User: The target is a bacterial tetratricopeptide repeat protein, possibly a single domain of it: MAEQKKTRRQTLEELVAKKPDDAFSRYGLAMECMNSGDPSAADQHFRALLERNADYVPAYLMYGQLLARESRTSEAKRILSSGMAAAAKKGDQHARSEMETLLNELS

The starting binder is this nanobody: QLQLVESGGGLVQAGGSMRLSCAASGFTQIPEKGWHRQAPGKQRELVAKIFFGYPDYDDSVKGRFTISRDNTKNTVYLQMNSLKVEDTAVYYCAAVQTGPSGWETYWGQGTQVTVSS

Co-folded model of the target and the binder:
């Protein structure tokens, strides 16, 4: 069977279109955008992800990193603070500590 | 602890078949799993991968190899048919995760596949 040659981004865009509320696939798309040099698209997908999945702890650290890289420091601090609260609520001390470290570096 | 453990390698005659398995432990969700191989004196090369359920194959193995997964066991398989001497290599399981520096690859220990004429 012939295989369709899609990029990672194209595959993730199709998945997100089929299941717009799925955290895992949208997180993958946000990360692909961030890592391929499209911070505007990454920002949109991180925001959409967290709007639908406020308890998806990994996205807070990565979105905070995106914002910090884009020199949006005040926004990064707010996202990291929200992420620390979300991590604490889920009992995820490791994620909370990682975000606290980045937050301290931005101060 | 994150671990990838390959099994199923060994010696097989050309034209034969072999199935490799790779069990992932310590991972929750893995966007991409795959198989790479390294022949003596060569660079490690992609053989097959599966990304969010979408398989992709190196041209040299298309039609002969099939990648599959069992999400409930967090396991990936490589079915190798019509084996050639050129397929002789150490085969490595790979898991690719998103991380702060981009997509990060974790490797298994490798399993030897030897195809004799």
């Amino acid at each position: 069977m012939a295989e369709q040659k899609k990029t990672r981004r194209q595959t993730l865009e199709e998945l997100v279109a089929k299941k717009p509320d799925d955290a895992f696939s949208r997180y993958g798309l946000a990360m692909e955008c961030m890592n391929s040099g499209d911070p505007s698209a990454a920002d949109q997908h991180f925001r959409a992800l967290l709007e639908r999945n406020a308890d998806y702890v990994p996205a807070y650290l990565m979105y905070g990193q995106l914002l910090a890289r884009e020199s949006r420091t005040s926004e990064a601090k707010r996202i990291l603070s929200s992420g620390m609260a979300a991590a604490a609520k889920k009992g995820d001390q490791h994620a909370r500590s990682e975000m606290e470290t980045l937050l301290n570096e931005l101060s | 602890q994150l671990q990838l453990v390959e099994s199923g390698g060994g010696l097989v005659q050309a034209g034969g078949s072999m199935r490799l398995s790779c069990a992932a432990s310590g991972f929750t969700q893995i966007p991409e799993k795959g198989w790479h191989r390294q022949a003596p004196g060569k660079q490690r090369e992609l053989v097959a991968k599966i990304f969010f359920g979408y398989p992709d194959y190196d041209d040299s193995v298309k039609g002969r190899f099939t990648i599959s997964r069992d999400n409930t066991k967090n396991t990936v398989y490589l079915q190798m048919n019509s084996l050639k001497v050129e397929d002789t290599a150490v085969y490595y399981c790979a898991a690719v995760q998103t991380g702060p520096s981009g997509w990060e690859t974790y490797w298994g220990q490798g399993t030897q596949v030897t195809v004799s004429s």

Where does it sit?

Reply: It lies against a mostly helical surface. With each chain numbered sequentially, not by an antibody scheme, CDR1 rests on target F24, CDR2 covers target R8, T11, L12, L15, F24 and S25, and CDR3 reaches target R8, M31, E32 and M62. Binder E32 and D56 form salt bridges with target R8 and K5, respectively, while binder K49 and K62 put like charges near those same residues. All structures and binding outcomes here are computed, not measured.

User: What does the binder mutation P31I do? That CDR1 proline rests against target F24.

Reply: This candidate is inferior by the score to the reference, meaning the best design so far, which remains the starting sequence. It has no reliable predicted pose. A branched side chain may fit poorly beside the aromatic ring, or the loop may miss proline's rigidity.

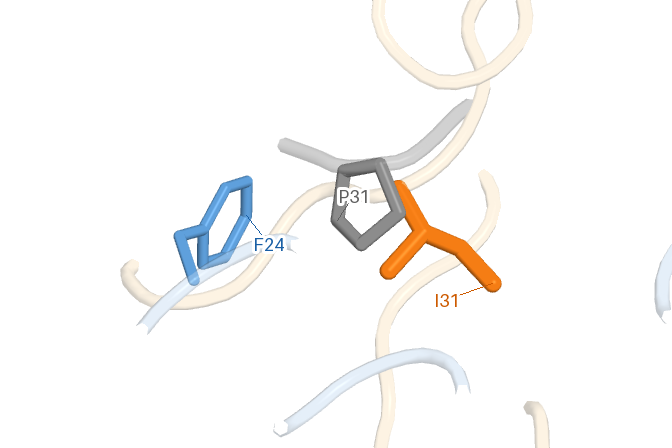
P31I is shown beside target F24, with the old side chain gray, the new one orange and the target residue blue. Dashes in these pictures mark polar contacts in a single prediction; the text counts only contacts that most of the models share.

User: Binder Q29, also in CDR1, leans on target F24 too. What about Q29H?

Reply: The mutation is predicted to be deleterious, and the histidine cannot be placed with confidence. Its ring is stiffer than glutamine's slender side chain and may adapt less well to this spot.

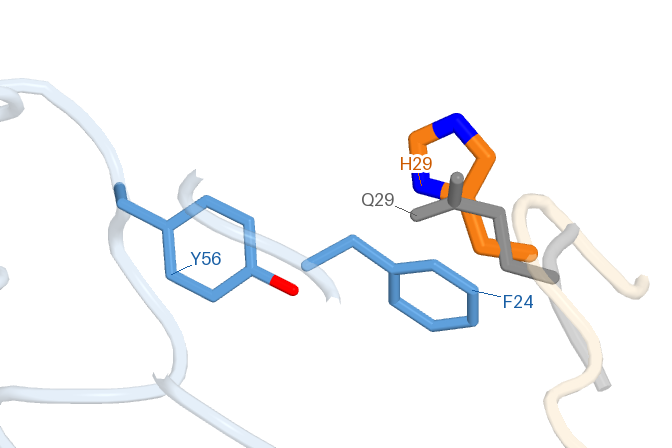
Q29H is shown with target F24 and Y56.

User: In CDR2, F51 lies against target R8, T11 and L12. How does F51I fare?

Reply: It is far inferior by the score, with no dependable binding geometry. Isoleucine is still hydrophobic, so the loss probably concerns shape and reach: a flat ring can span both a leucine and the long stem of an arginine.

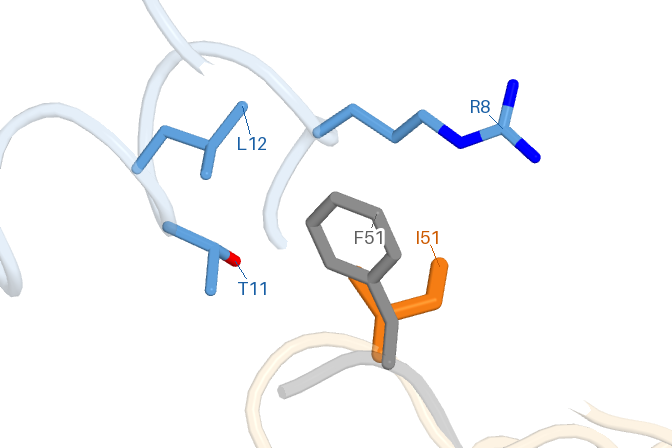
F51I is laid onto the reference pose, with target R8, T11 and L12.

User: Binder I30 in CDR1 only grazes target F24. What happens with I30Y?

Reply: That is predicted to be strongly deleterious, and the pose becomes uncertain. So slight a contact doesn't explain the result. Perhaps isoleucine supports the loop's own packing in a way that the larger tyrosine cannot.

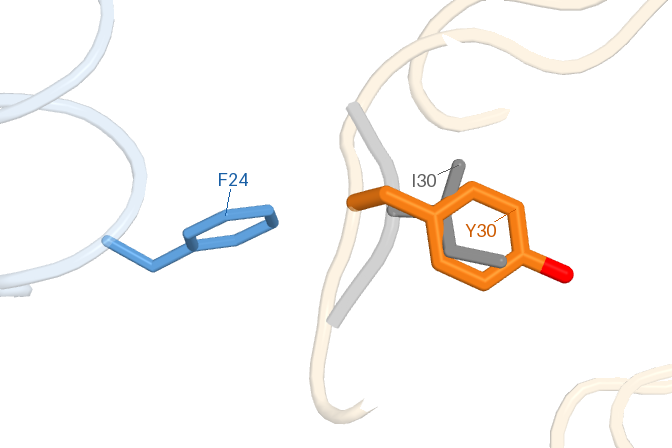
I30Y is superimposed on the reference pose near target F24.

User: And P31G, back at the binder proline that touches target F24?

Reply: The candidate is far inferior by the score and yields no trustworthy pose. Glycine removes the side chain and frees the backbone, which could make CDR1 harder to hold against the target.

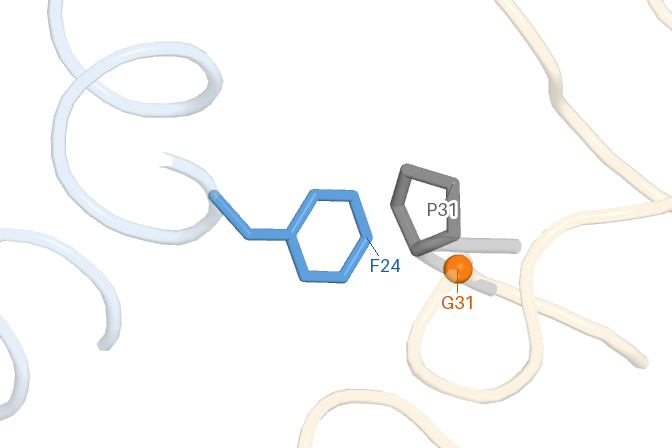
P31G is overlaid on the reference pose beside target F24.

User: CDR2's F52 nestles among target L12, L15, F24 and S25. What does F52I give?

Reply: The mutation is predicted to be highly deleterious, leaving the binder's placement unresolved. The phenyl ring appears to fill a largely nonpolar recess that the shorter, branched isoleucine may leave partly empty.

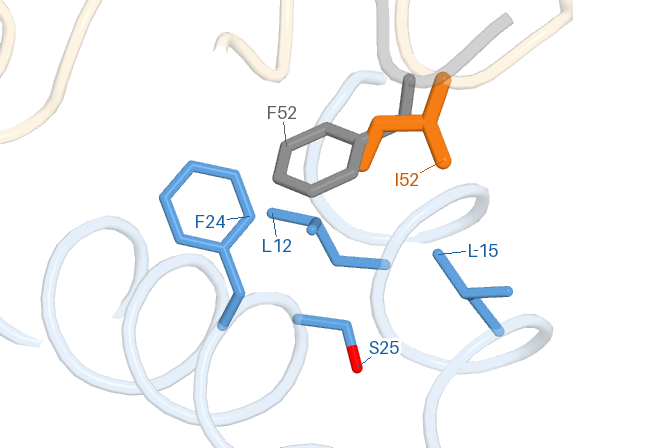
F52I is shown among target L12, L15, F24 and S25.

User: What about V96Q in CDR3, where valine makes only glancing contact with target R8?

Reply: By the score it is far inferior, and no convincing pose emerges. The target contact offers little explanation. Valine may help organize the base of CDR3, where a longer, polar side chain could be disruptive.

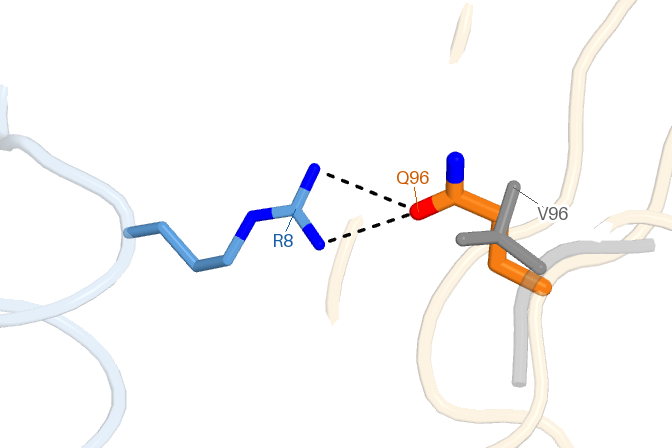
V96Q is shown near target R8.

User: Suppose the binder proline against target F24 becomes alanine, P31A.

Reply: That is predicted to be about neutral, so the reference keeps proline. Alanine just brushes target F24. Binder W103 gains contact with target G28 but stops packing against R8, and binder T98 loses its packing with target M31. Alongside isoleucine and glycine, this suggests that position 31 suits a compact side chain with some backbone restraint.

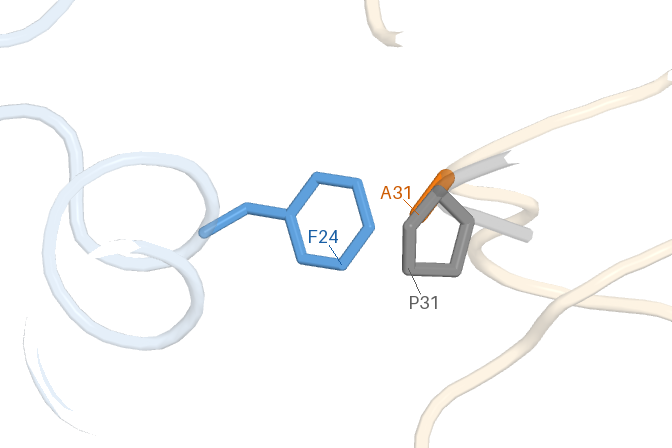
P31A is shown next to target F24.

User: How about F52P, replacing the binder ring that meets target L12, L15, F24 and S25?

Reply: It is far inferior by the score, without a credible pose. Proline lacks phenylalanine's reach and restricts the backbone, so it may both vacate the recess and distort CDR2.

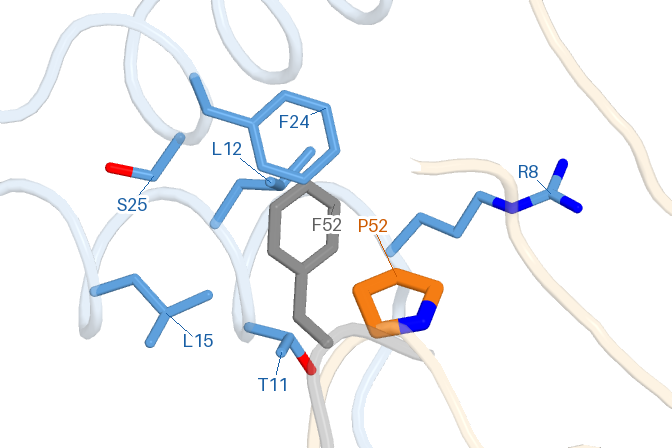
F52P is laid onto the reference pose, with target R8, T11, L12, L15, F24 and S25.

User: In CDR3, T98 sits against target M31. What does T98I do?

Reply: This mutation is predicted to be beneficial, and the candidate becomes the reference. Isoleucine keeps the contact with target M31 and also reaches target Y27. It branches like threonine but carries more hydrocarbon and no hydroxyl, which plausibly suits the nonpolar methionine.

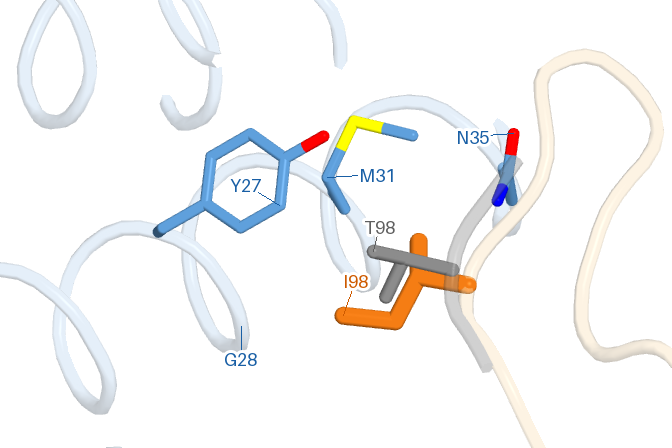
T98I is shown with target Y27, G28, M31 and N35.

User: In this reference, binder Q29 touches target F24 and hydrogen-bonds to Y56 in a target loop. What about Q29S?

Reply: The candidate is far inferior by the score. Serine still meets target F24, but the hydrogen bond disappears, the pose shifts and binder I98 no longer packs against target Y27. Though polar, serine is probably too short to do the work of glutamine's amide.

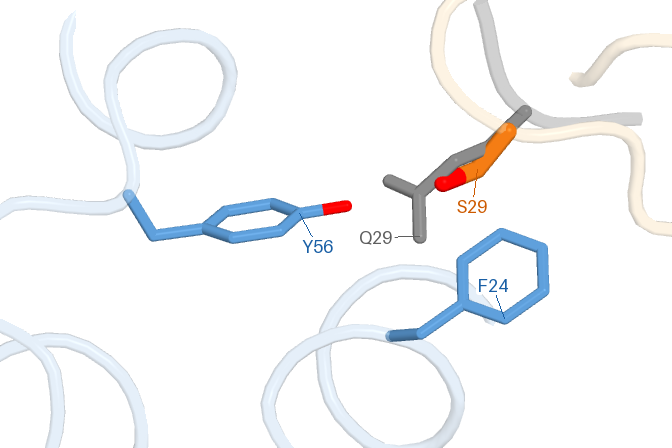
Q29S is shown beside target F24 and Y56.

User: With T98I in place, binder F52 still contacts target L12, L15, F24 and S25. How does F52I do here?

Reply: Again it is predicted to be strongly deleterious, with no reliable placement. The change in CDR3 does not seem to lessen the need for a ring in this recess.

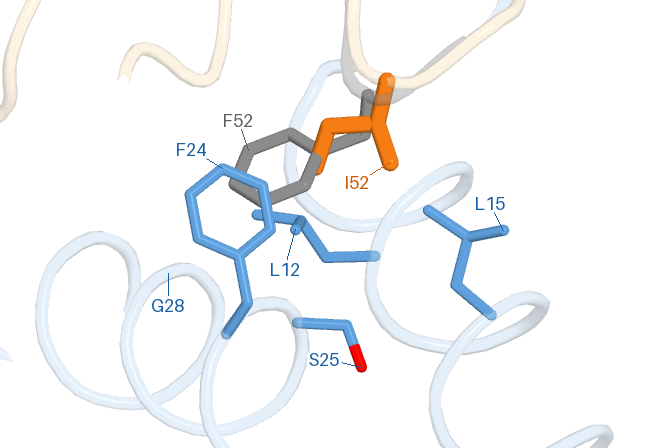
F52I is shown with target L12, L15, F24, S25 and G28.

User: CDR3's P100 presses against target M62. What comes of P100T?

Reply: It is superior by the score, making T98I+P100T the reference. Threonine only skims target M31, N35, M62, Q65 and R69, and binder I98 loses its packing against target Y27, so the contacts don't readily explain the gain. A small polar residue may suit this partly polar surface, or removing proline may let the loop settle differently.

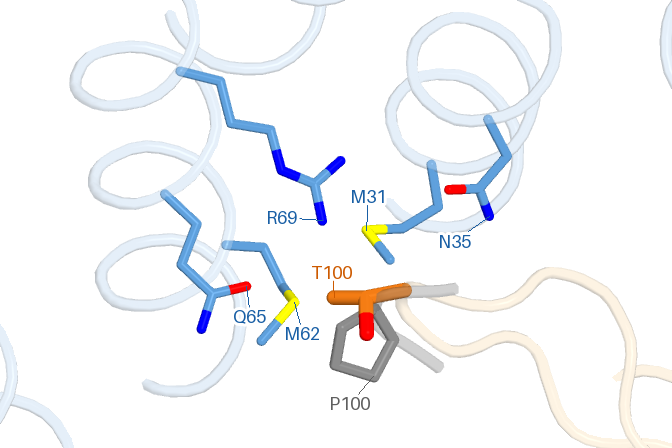
P100T is shown with target M31, N35, M62, Q65 and R69.

User: Binder Q29 retains its contact with target F24 and its hydrogen bond to Y56. What if the mutation is Q29F?

Reply: It is predicted to be highly deleterious. Phenylalanine touches target F24 but cannot make the side-chain hydrogen bond. Binder P31 loses its packing against F24, although binder I98 gains contact with target E32. Together with histidine and serine, this suggests that the position favors glutamine's combination of reach, flexibility and a polar tip.

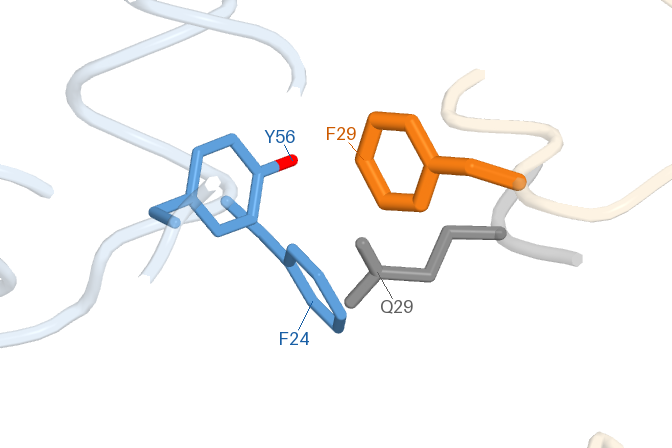
Q29F is shown near target F24 and Y56.

User: W103 in CDR3 lies against target R8 and hydrogen-bonds to target E32. How does W103Q compare?

Reply: It is far inferior by the score, and its pose is uncertain. Glutamine can donate a hydrogen bond, but probably cannot replace an indole that offers a broad face to arginine while pointing its NH toward glutamate.

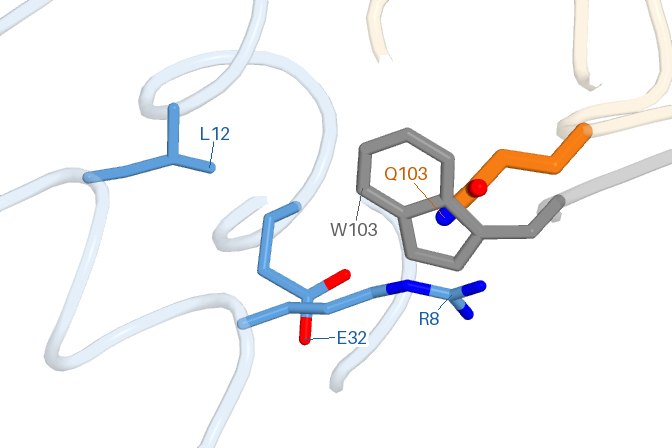
W103Q is superimposed on the reference pose, with target R8, L12 and E32.

User: What does P31I do in the current reference, where the binder proline still meets target F24?

Reply: Here it is predicted to be strongly deleterious, again without a dependable pose. That fits the idea that the space beside target F24 accepts proline or alanine but not a bulkier, branched residue.

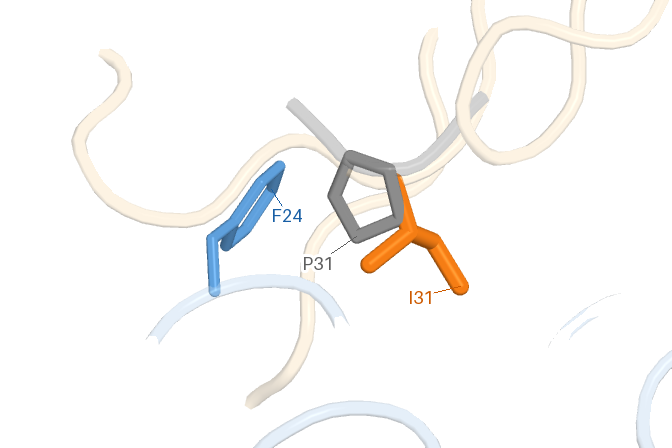
P31I is overlaid on the reference pose next to target F24.

User: And F52M, at the binder position surrounded by target L12, L15, F24 and S25?

Reply: By the score this candidate is far inferior, and it cannot be docked with confidence. Methionine is long and nonpolar, yet it fares poorly, as isoleucine and proline do. The recess likely favors the flat, rigid bulk of phenylalanine over hydrophobicity alone.

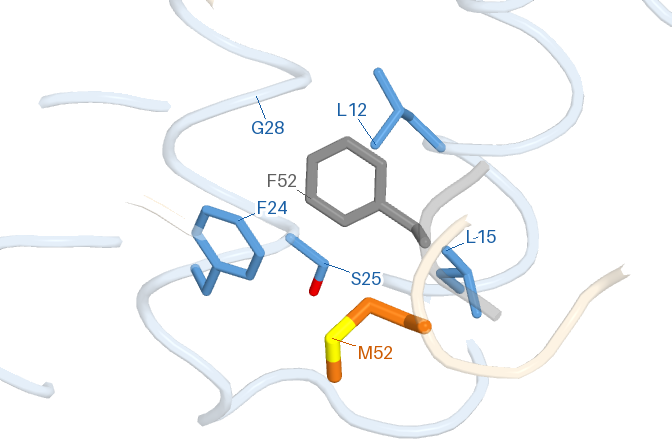
F52M is laid onto the reference pose among target L12, L15, F24, S25 and G28.

User: Y54 in CDR2 rests on target T11 and L15. What is the effect of Y54V?

Reply: The mutation is predicted to be beneficial and joins the reference. Valine keeps both contacts, while binder F52 now reaches target G28 and binder I98 meets target E32. A compact nonpolar side chain seems sufficient on this helix face, and shedding the ring may let the neighboring residues seat more closely.

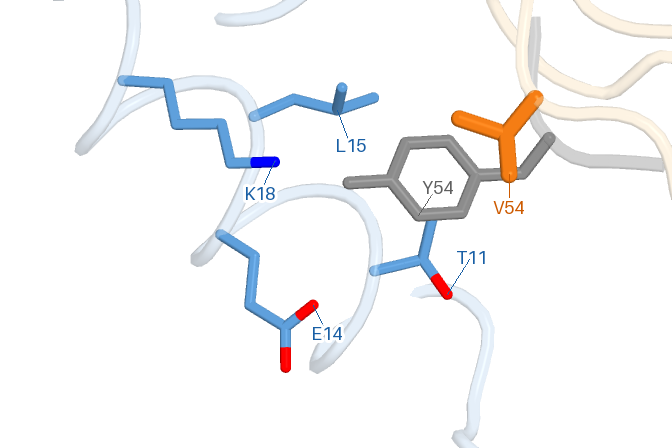
Y54V is shown with target T11, E14, L15 and K18.

User: Which design is best overall?

Reply: It is Y54V+T98I+P100T, which is far superior to the start by the score: QLQLVESGGGLVQAGGSMRLSCAASGFTQIPEKGWHRQAPGKQRELVAKIFFGVPDYDDSVKGRFTISRDNTKNTVYLQMNSLKVEDTAVYYCAAVQIGTSGWETYWGQGTQVTVSS

Its interface is confidently predicted. Binder F52 packs against target L12, F24, S25 and G28, with binder V54 covering target T11 and L15. Both salt bridges persist, and the backbone of binder G99 hydrogen-bonds to target N35.

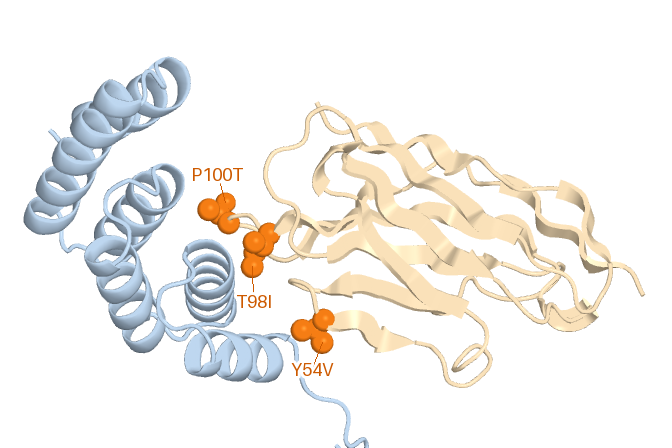
The whole final complex is shown with the target pale blue, the binder pale orange and the side chains that differ from the start as orange spheres.

User: So what does this target want from a binder?

Reply: The predictions favor an aromatic core of binder residues: F51 across target R8, T11 and L12, F52 in the recess by target L12 and F24, and W103 linking target R8 and E32. Beside target F24, they favor binder Q29, which can hydrogen-bond to target Y56, and proline or alanine at binder position 31. Binder E32 and D56 complement target R8 and K5, although no candidate tests those pairs.

Around that core, the preferred binder residues are a compact valine at 54, a nonpolar isoleucine at 98 against target M31, and threonine over proline at 100. The predictions argue against trading the core rings for nonaromatic side chains, putting serine or a ring at 29, or placing glycine or branched bulk at 31. They also disfavor tyrosine at binder position 30 and glutamine at 96, where the original aliphatic residues hardly meet the target but may hold the loops in shape.